# Engineering a minibinder for a Paenibacillus AraC effector-binding domain

The target was an AraC effector-binding domain-containing protein from Paenibacillus.

Target sequence: MDVHVVTLKSFNIVGPMITTKLSEDRIGDLWREFGRRRNEIINRVDPYFAFGLSEYSPNPRESFNYIVGFSVHNLEHVPEGMVGRTIPMQEYALFVYTGHRIGEVWKYSGSWLAASEYKRAESADFELYDNRFLDREDGMKTISVYIPITKK

Starting binder sequence: MVKTFLSLVAILAQMVAEKKASLEKVKKLVKEYGPTLRVEPDPDDPDNPDSVVVEVTSDEGTLRMRIR

A model of the two together, with the target as the first chain:
């Protein structure tokens, strides 16, 4: 699994949000809502990339916020029932995974961080979906996962 | 296609994941997007000219990636 270090400046995201916990399977419903409503999100920075973003939670087994959305130039136009968020400047470990079990990314990321000079920072992580590269003919799925990092 | 830093990062990372990245292809793509590119020897394989670390720097962020 390839790992890269990326620093991103602050960016804005708009999209529907759910408050959920790890034992619940409600994230798929949020992606379907996003699919129905995606054209309501205007002023997109990149029209092709969708974000699956987890806000930091000290106890995600009890509660965390998940947002599906697009990056936007500003937060002036937030559709009814959606949220707007400013994600601060942050350094990330970028994990690119191709496989059948997406959970392998999270297991690998834990091992990689433990062996590195980094630890997970207390800020949002996100998955990046680009329709041009996501579904492969061999049935393998490719995802990009951005895990916030800071020096130990 | 809209040419943002994050879209450049996604394309480069995908090229590496697909084993299709070369320094020449990376240089060409970065030039199209506009960021600054630095090339350093791979510290884990410094005698191999085909194994490098690239640093892509823009107003929106910085990417460091290994190309082997």
């Amino acid at each position: 699994m390839d790992v890269h270090v990326v620093t991103l400046k602050s960016f804005n995201i708009v999209g529907p949000m759910i408050t959920t916990k790890l034992s619940e399977d409600r994230i798929g419903d949020l992606w379907r809502e996003f699919g129905r409503r995606r054209n309501e999100i205007i002023n997109r920075v990149d029209p092709y990339f969708a974000f699956g973003l987890s806000e930091y939670s000290p106890n995600p087994r009890e509660s965390f916020n998940y947002i599906v959305g697009f990056s936007v130039h500003n937060l002036e136009h937030v559709p009814e029932g959606m949220v707007g968020r400013t994600i601060p400047m942050q350094e990330y470990a970028l994990f690119v995974y191709t496989g059948h079990r997406i959970g392998e990314v999270w297991k690998y990321s834990g091992s990689w961080l433990a062996a590195s000079e980094y630890k997970r920072a207390e800020s949002a992580d996100f998955e990046l979906y680009d329709n041009r590269f996501l579904d492969r003919e061999d049935g393998m799925k490719t995802i990009s996962v951005y895990i916030p990092i800071t020096k130990k | 296609m809209v040419k943002t830093f994050l879209s450049l990062v996604a394309i480069l990372a995908q090229m590496v994941a697909e084993k299709k990245a070369s320094l020449e292809k990376v240089k060409k793509l970065v030039k199209e997007y506009g960021p600054t590119l630095r090339v350093e020897p791979d510290p884990d394989d410094p005698d191999n000219p085909d194994s490098v670390v690239v640093e892509v720097t823009s107003d929106e962020g910085t990417l460091r990636m290994r190309i082997r």

All structures and binding outcomes described here were predicted by computation, and none was measured in an assay.

## The first helix and the third strand

The first step combined S7W and V16K, and the calculation strongly disfavored it. On the binder's first helix, Ser7 had rested against target Phe49, whereas the much larger tryptophan lay against target Arg132. Lys16 kept the valine's contact with target His4 but lost target Asp2, and binder Asp59 lost a backbone hydrogen bond to target Lys9. New packing elsewhere apparently did not compensate, so the starting sequence remained the working design.

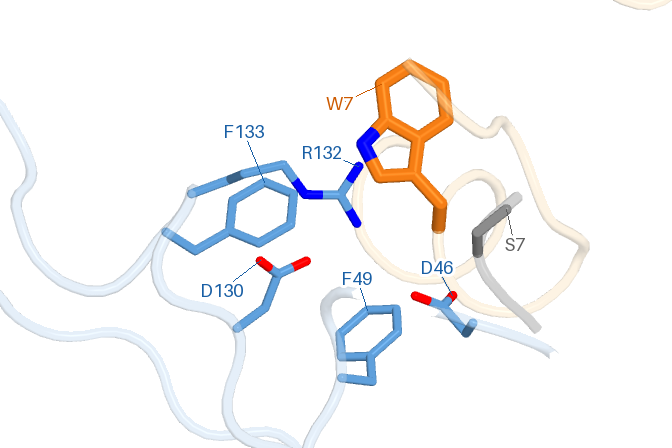
S7W is shown with the old side chain in gray, the new one in orange, and target residues including Phe49 and Arg132 in blue. Only one of the repeated predictions is pictured each time, with dashes for its possible hydrogen bonds; the text goes by what most predictions agree on, which may be fewer bonds.

Q14N with K19G was favored by the calculation. Asn14, one methylene shorter than glutamine, kept the helix in contact with target Phe133, while loop position 19 had no lasting target contact before or after. The contacts did not explain the gain. Both changes entered the working design.

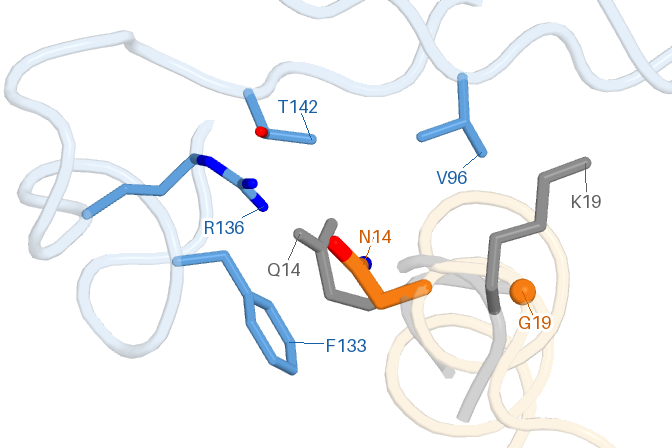
Q14N and K19G are shown with target Val96, Phe133, Arg136 and Thr142.

The next pair, A13M and L63W, was strongly disfavored. Ala13 on the helix had only grazed target His4, Leu94 and Val96, and Leu63 on the third strand had lightly touched target His4, Val5 and Val6. With both enlarged, the binder could not be placed reliably, perhaps because there was too little room between the proteins.

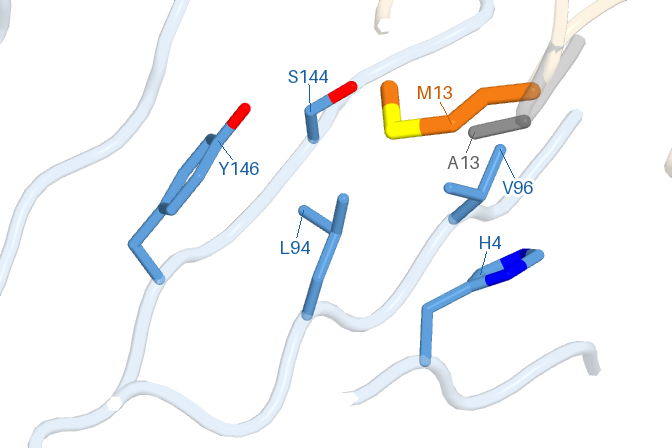
A13M is shown near target His4, Leu94 and Val96.

The calculation favored V2P together with A17H. In the binder's N-terminal loop, proline preserved the valine's packing against target Pro47. On the helix, Ala17 had reached only target Val96, but His17 also packed against target Tyr97 and hydrogen-bonded to target Thr98. Binder Val9 gained a contact with target Val6 as well. An imidazole ring offers both a flat face and polar nitrogens, which plausibly suited this site, although proline may also have helped by stiffening the loop. Both changes were carried forward.

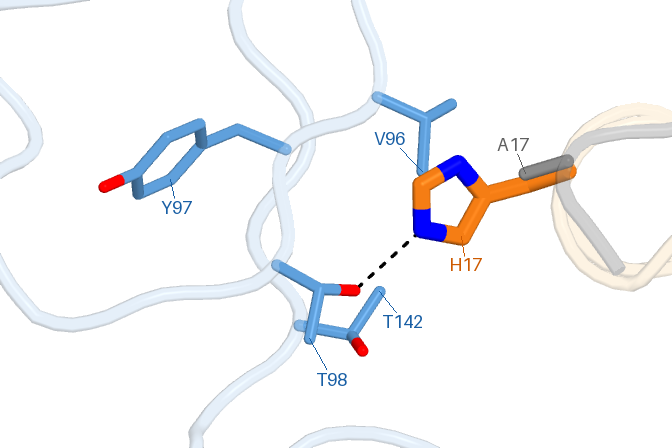
A17H is shown beside target Val96, Tyr97, Thr98 and Thr142.

## The two ends of the first helix

H17S with E32Q was disfavored relative to this new working design. Ser17 only brushed target Asp2 and Val96, giving up the ring's packing and its hydrogen bond to target Thr98. Position 32, on the binder's second helix, made no persistent target contact in either form, so losing the histidine was the likelier cause.

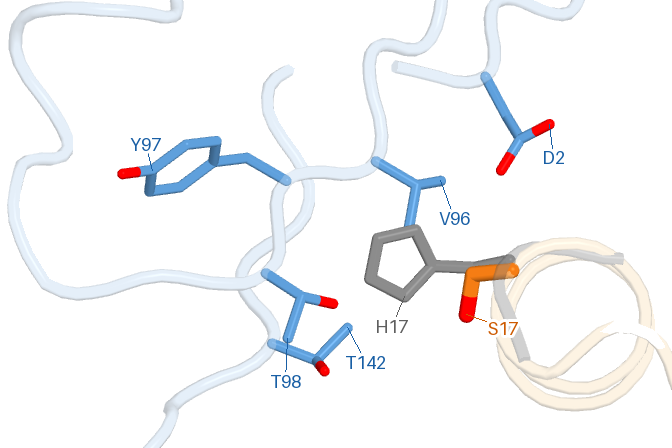
H17S is shown with target Asp2, Val96, Tyr97 and Thr98.

A step pairing E18L with Y33I was also disfavored. Binder Glu18 had formed a salt bridge with target Arg136, which an uncharged leucine could not replace. On the second helix, Ile33 lost the tyrosine's faint contact with target Arg132. The missing charge pair probably mattered more, though the changes were not tested separately.

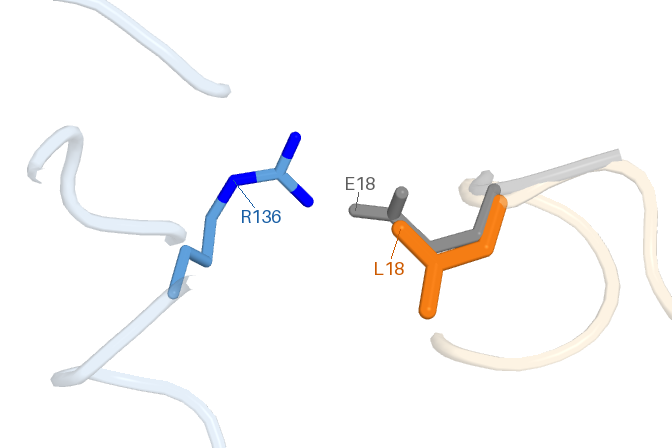
E18L is shown with target Arg136.

F5P and L6M together were strongly disfavored by the calculation. Near the start of the first helix, Phe5 had packed against target Leu8, and Leu6 had nestled among target Leu8, Phe49, Phe51, Leu128 and Tyr146. The variant had no dependable bound arrangement. Proline may have disturbed the local backbone, and flexible methionine may have filled the hydrophobic pocket less well than leucine.

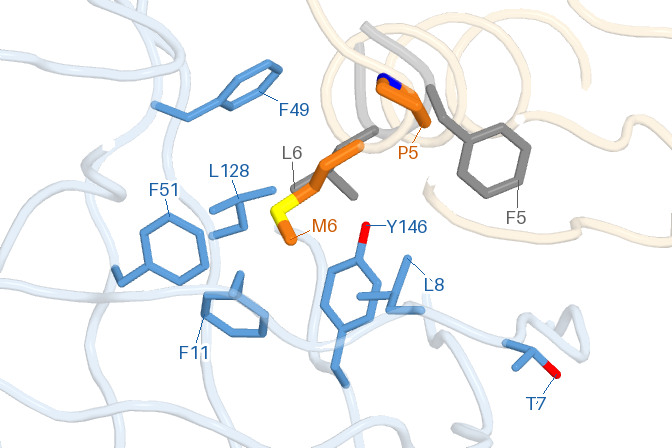
F5P and L6M are shown among target Leu8, Phe49, Phe51, Leu128 and Tyr146.

The calculation disfavored T4S combined with I11R. Binder Thr4, just before the helix, had hydrogen-bonded to target Asp46; serine retained a hydroxyl but only skimmed target Val45 and Asp46. Arg11 lost the isoleucine's packing against target Arg132, possibly through charge repulsion. The working design's links from Ser7, Asn14 and Glu18 to target Arg132, Phe133 and Arg136, respectively, also disappeared, suggesting a disturbance along that whole side of the helix.

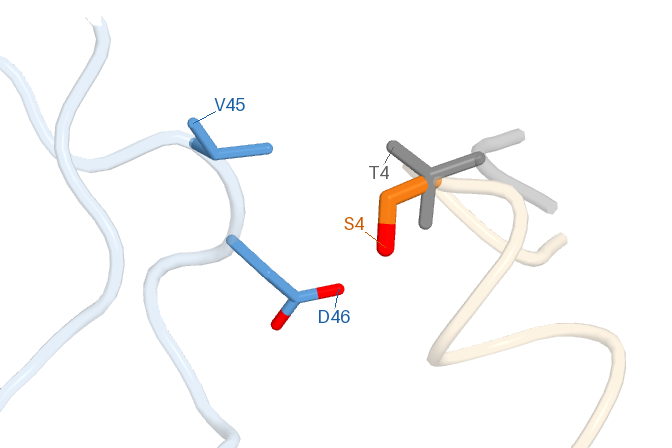
T4S is shown next to target Val45 and Asp46.

## The paired strands and the adjoining helix

A13L with E60D was strongly disfavored. Binder Ala13 had sat lightly against the target's strands, and Glu60, in a loop, had shared a backbone hydrogen bond with target Lys9. No trustworthy complex emerged after the changes. Since aspartate could in principle make the same backbone bond, crowding at position 13 was again a reasonable suspicion.

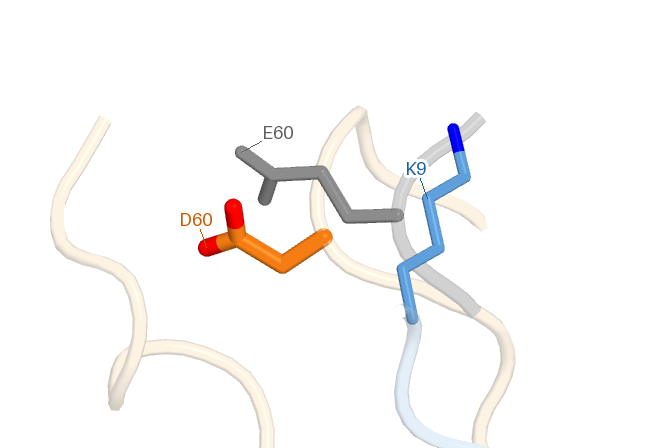
E60D is shown with target Lys9.

H17V and T62L formed another strongly disfavored pair. Val17 still packed against target Val96 but no longer engaged target Tyr97 or Thr98, and binder Val9 lost its contact with target Val6. Leu62 maintained the backbone hydrogen bond to target Thr7. The result again suggested a benefit from histidine, although replacing threonine, a good strand former, may have added to the cost.

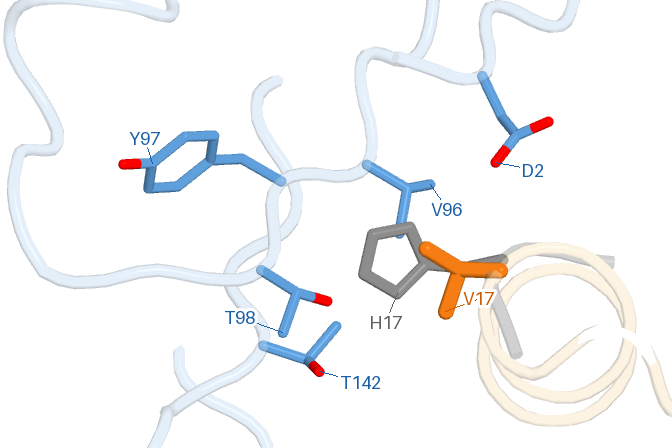
H17V is shown near target Val96, Tyr97 and Thr98.

The calculation strongly disfavored the neighboring changes T62V and L63K. Binder Thr62 had paired through its backbone with target Thr7, with Leu63 lying lightly against the same target strand. The variant's position on the target was uncertain. A charge in place of the hydrophobic leucine might have unsettled the strand, as might the loss of the threonine hydroxyl.

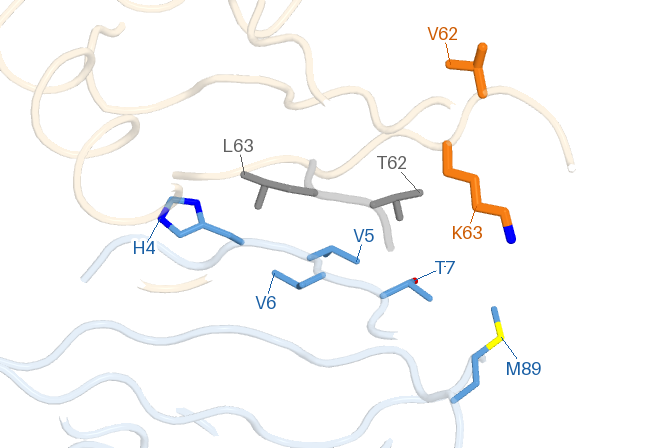
T62V and L63K are overlaid on the working design's pose beside target His4, Val5, Val6 and Thr7.

L63Y with R64Y was strongly disfavored too. Tyr63 turned the leucine's marginal contacts into packing against target His4 and Val6 and a hydrogen bond to that histidine. Tyr64 kept the backbone bond to target Val5 and added packing against it. Target His4 also gained binder Ala13 as a partner but lost binder Met65. These contacts did not readily explain so large a decline, a reminder that added contacts need not improve predicted binding.

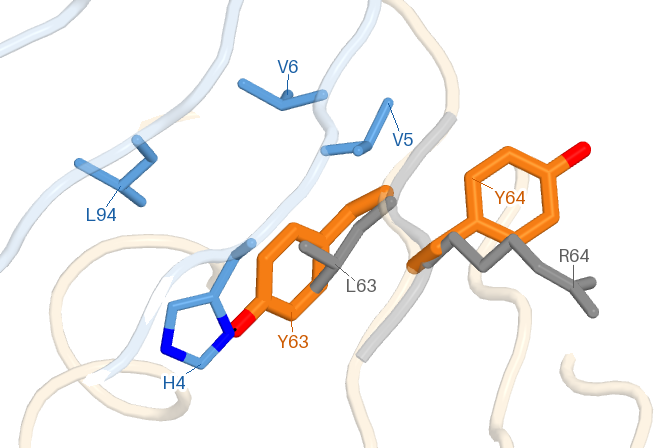
L63Y and R64Y are shown with target His4, Val5, Val6 and Leu94.

## The loops and the helix face

Combining P2E with S7L gave a design that the calculation strongly disfavored. Glu2 gave up the proline's packing against target Pro47 and scarcely reached target Val45. Leu7 traded the serine's hydrogen bond to target Arg132 for packing against target Phe49 and Phe133. Binder Ile11, Asn14 and Val16 lost contacts while His17 and Leu63 gained some, suggesting that the helix had shifted. Like tryptophan earlier, leucine may have been too bulky here.

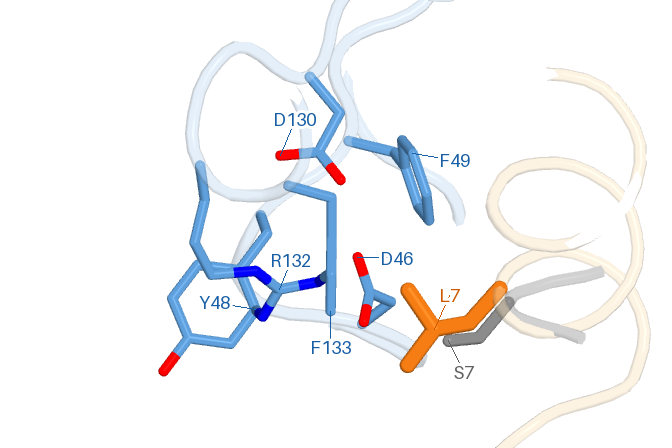
S7L is shown among target Phe49, Asp130, Arg132 and Phe133.

E60A with R64M was neither clearly favored nor disfavored. Both binder positions kept their backbone hydrogen bonds, to target Lys9 and Val5 respectively, although binder Val9 lost its packing against target Val6. Main-chain bonds do not require a particular side chain, which probably explained the tolerance. The working design stayed as it was.

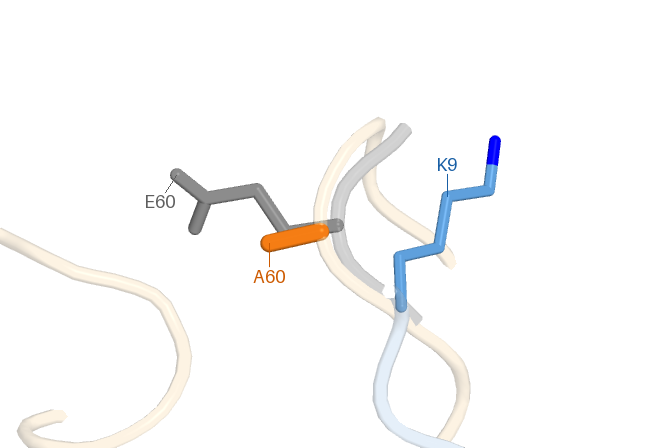
E60A is shown beside target Lys9.

The calculation strongly disfavored F5L with D59E. Where binder Phe5 had packed against target Leu8, the smaller leucine made only glancing contact with target Thr7 and Leu8. In the loop, Glu59 formed a backbone hydrogen bond to target Lys9, which Asp59 had hardly touched in the working design. Losing the aromatic ring may have outweighed that gain.

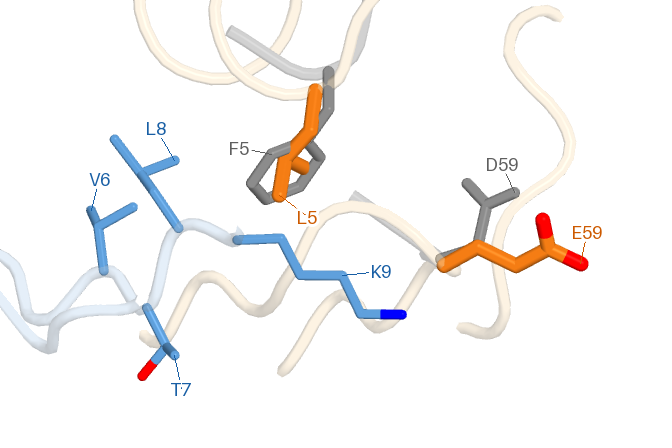
F5L and D59E are shown along target Val6, Thr7, Leu8 and Lys9.

T4I paired with E60K was likewise strongly disfavored. Binder Thr4 and Glu60 had hydrogen-bonded to target Asp46 and Lys9, respectively, but the variant could not be positioned with confidence. Isoleucine lacked the threonine's hydroxyl, and the new lysine may have been repelled by target Lys9. Either could have contributed.

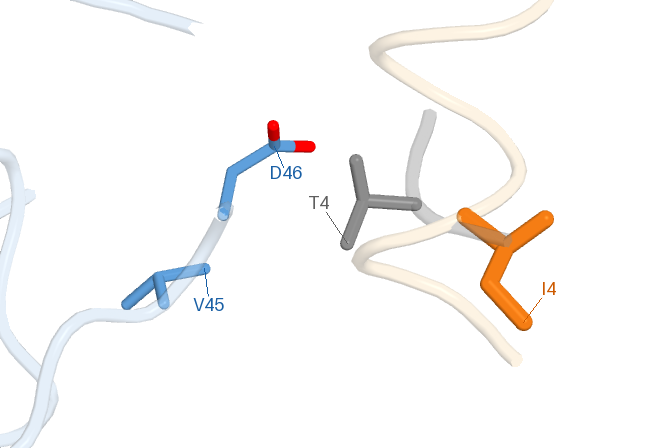
T4I is overlaid on the working design's pose near target Val45 and Asp46.

A10L with R38E proved strongly disfavored. Leu10 kept the alanine's contact with target Phe49 and also reached target Leu128, but binder Ile11 lost target Arg132 and binder Glu18 lost its salt bridge. Position 38, on the binder's first strand, had no stable target contact either way. The larger side chain may have wedged the helix outward, though the charge reversal could also have affected the binder's fold.

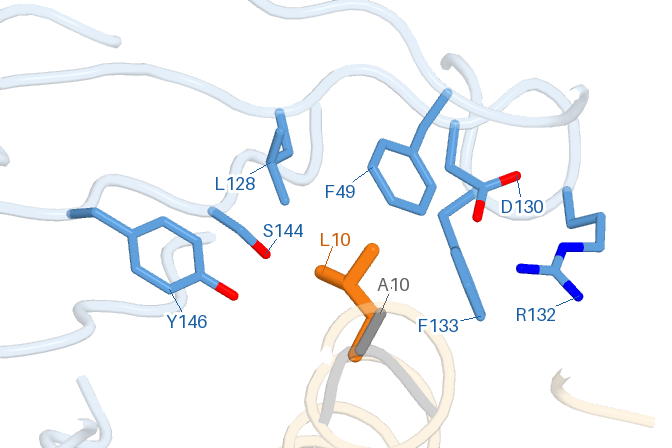
A10L is shown with target Phe49, Leu128, Arg132 and Phe133.

## Along the target's N-terminal strand

The calculation strongly disfavored L63P with R64L. Binder Leu63 had lain near target His4 through Val6, and Arg64 had paired with the backbone of target Val5. The variant yielded no reliable placement. Proline lacks an amide hydrogen and fits poorly in a strand, making it the likelier cause, especially as position 64 had tolerated methionine.

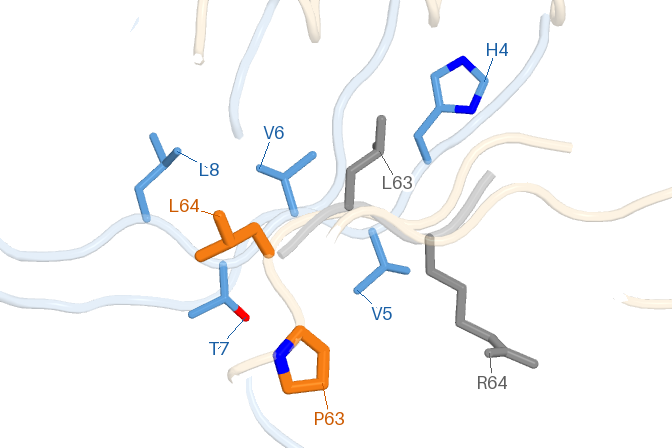
L63P and R64L are overlaid on the working design's pose along target His4 through Leu8.

F5S combined with L63M was also strongly disfavored, and its bound geometry was uncertain. Serine removed the ring that had packed against target Leu8, while methionine altered the lightly contacting position on the binder's third strand. The first was the more drastic change chemically, but this step could not separate their effects.

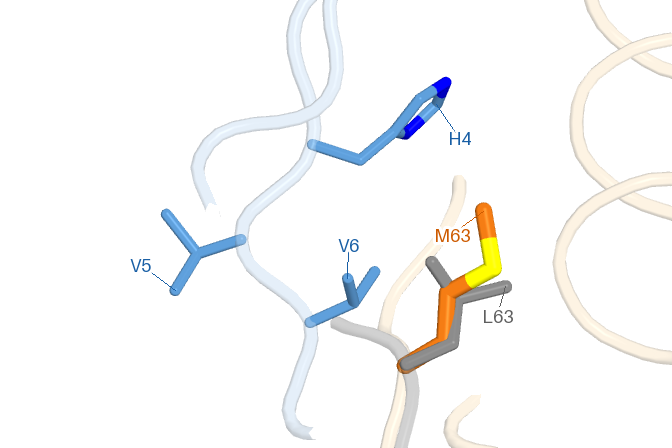
L63M is shown next to target His4, Val5 and Val6.

## The interface as a whole

The best design carried V2P, Q14N, A17H and K19G, and the calculation favored it over the starting binder.

Final binder sequence: MPKTFLSLVAILANMVHEGKASLEKVKKLVKEYGPTLRVEPDPDDPDNPDSVVVEVTSDEGTLRMRIR

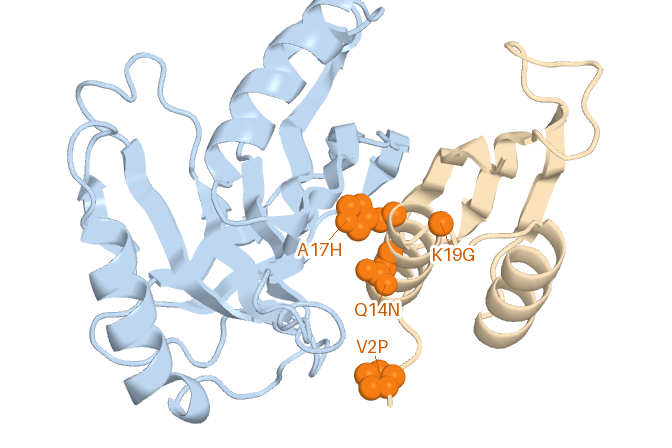
The final complex is shown with the target in pale blue, the binder in pale orange, and side chains that differ from the start as orange spheres.

The predictions favored a binder that laid a helix across the target's hydrophobic strands and supported it with polar contacts. On that helix, aromatic Phe5 met target Leu8, aliphatic Leu6 filled the pocket around target Phe49 and Phe51, and Val9, Ile11, Asn14 and Val16 extended the packing. Position 17 did best with histidine, which could both pack and hydrogen-bond. The other preferred polar pairings joined binder Thr4, Ser7 and acidic Glu18 to target Asp46, Arg132 and Arg136.

Alongside the helix, binder positions 60, 62 and 64 paired with the backbone of target Lys9, Thr7 and Val5. Main-chain geometry seemed to matter more there than the charges at 60 and 64, although intact pairing alone was not enough.

The predictions argued against enlarging binder positions 7, 10 and 13, removing the Phe5 ring, sacrificing the polar pairings, or replacing Leu63, where every variant tried was strongly disfavored despite the leucine's slight contact with the target. Because all changes came in pairs, these preferences for individual positions remained inferences.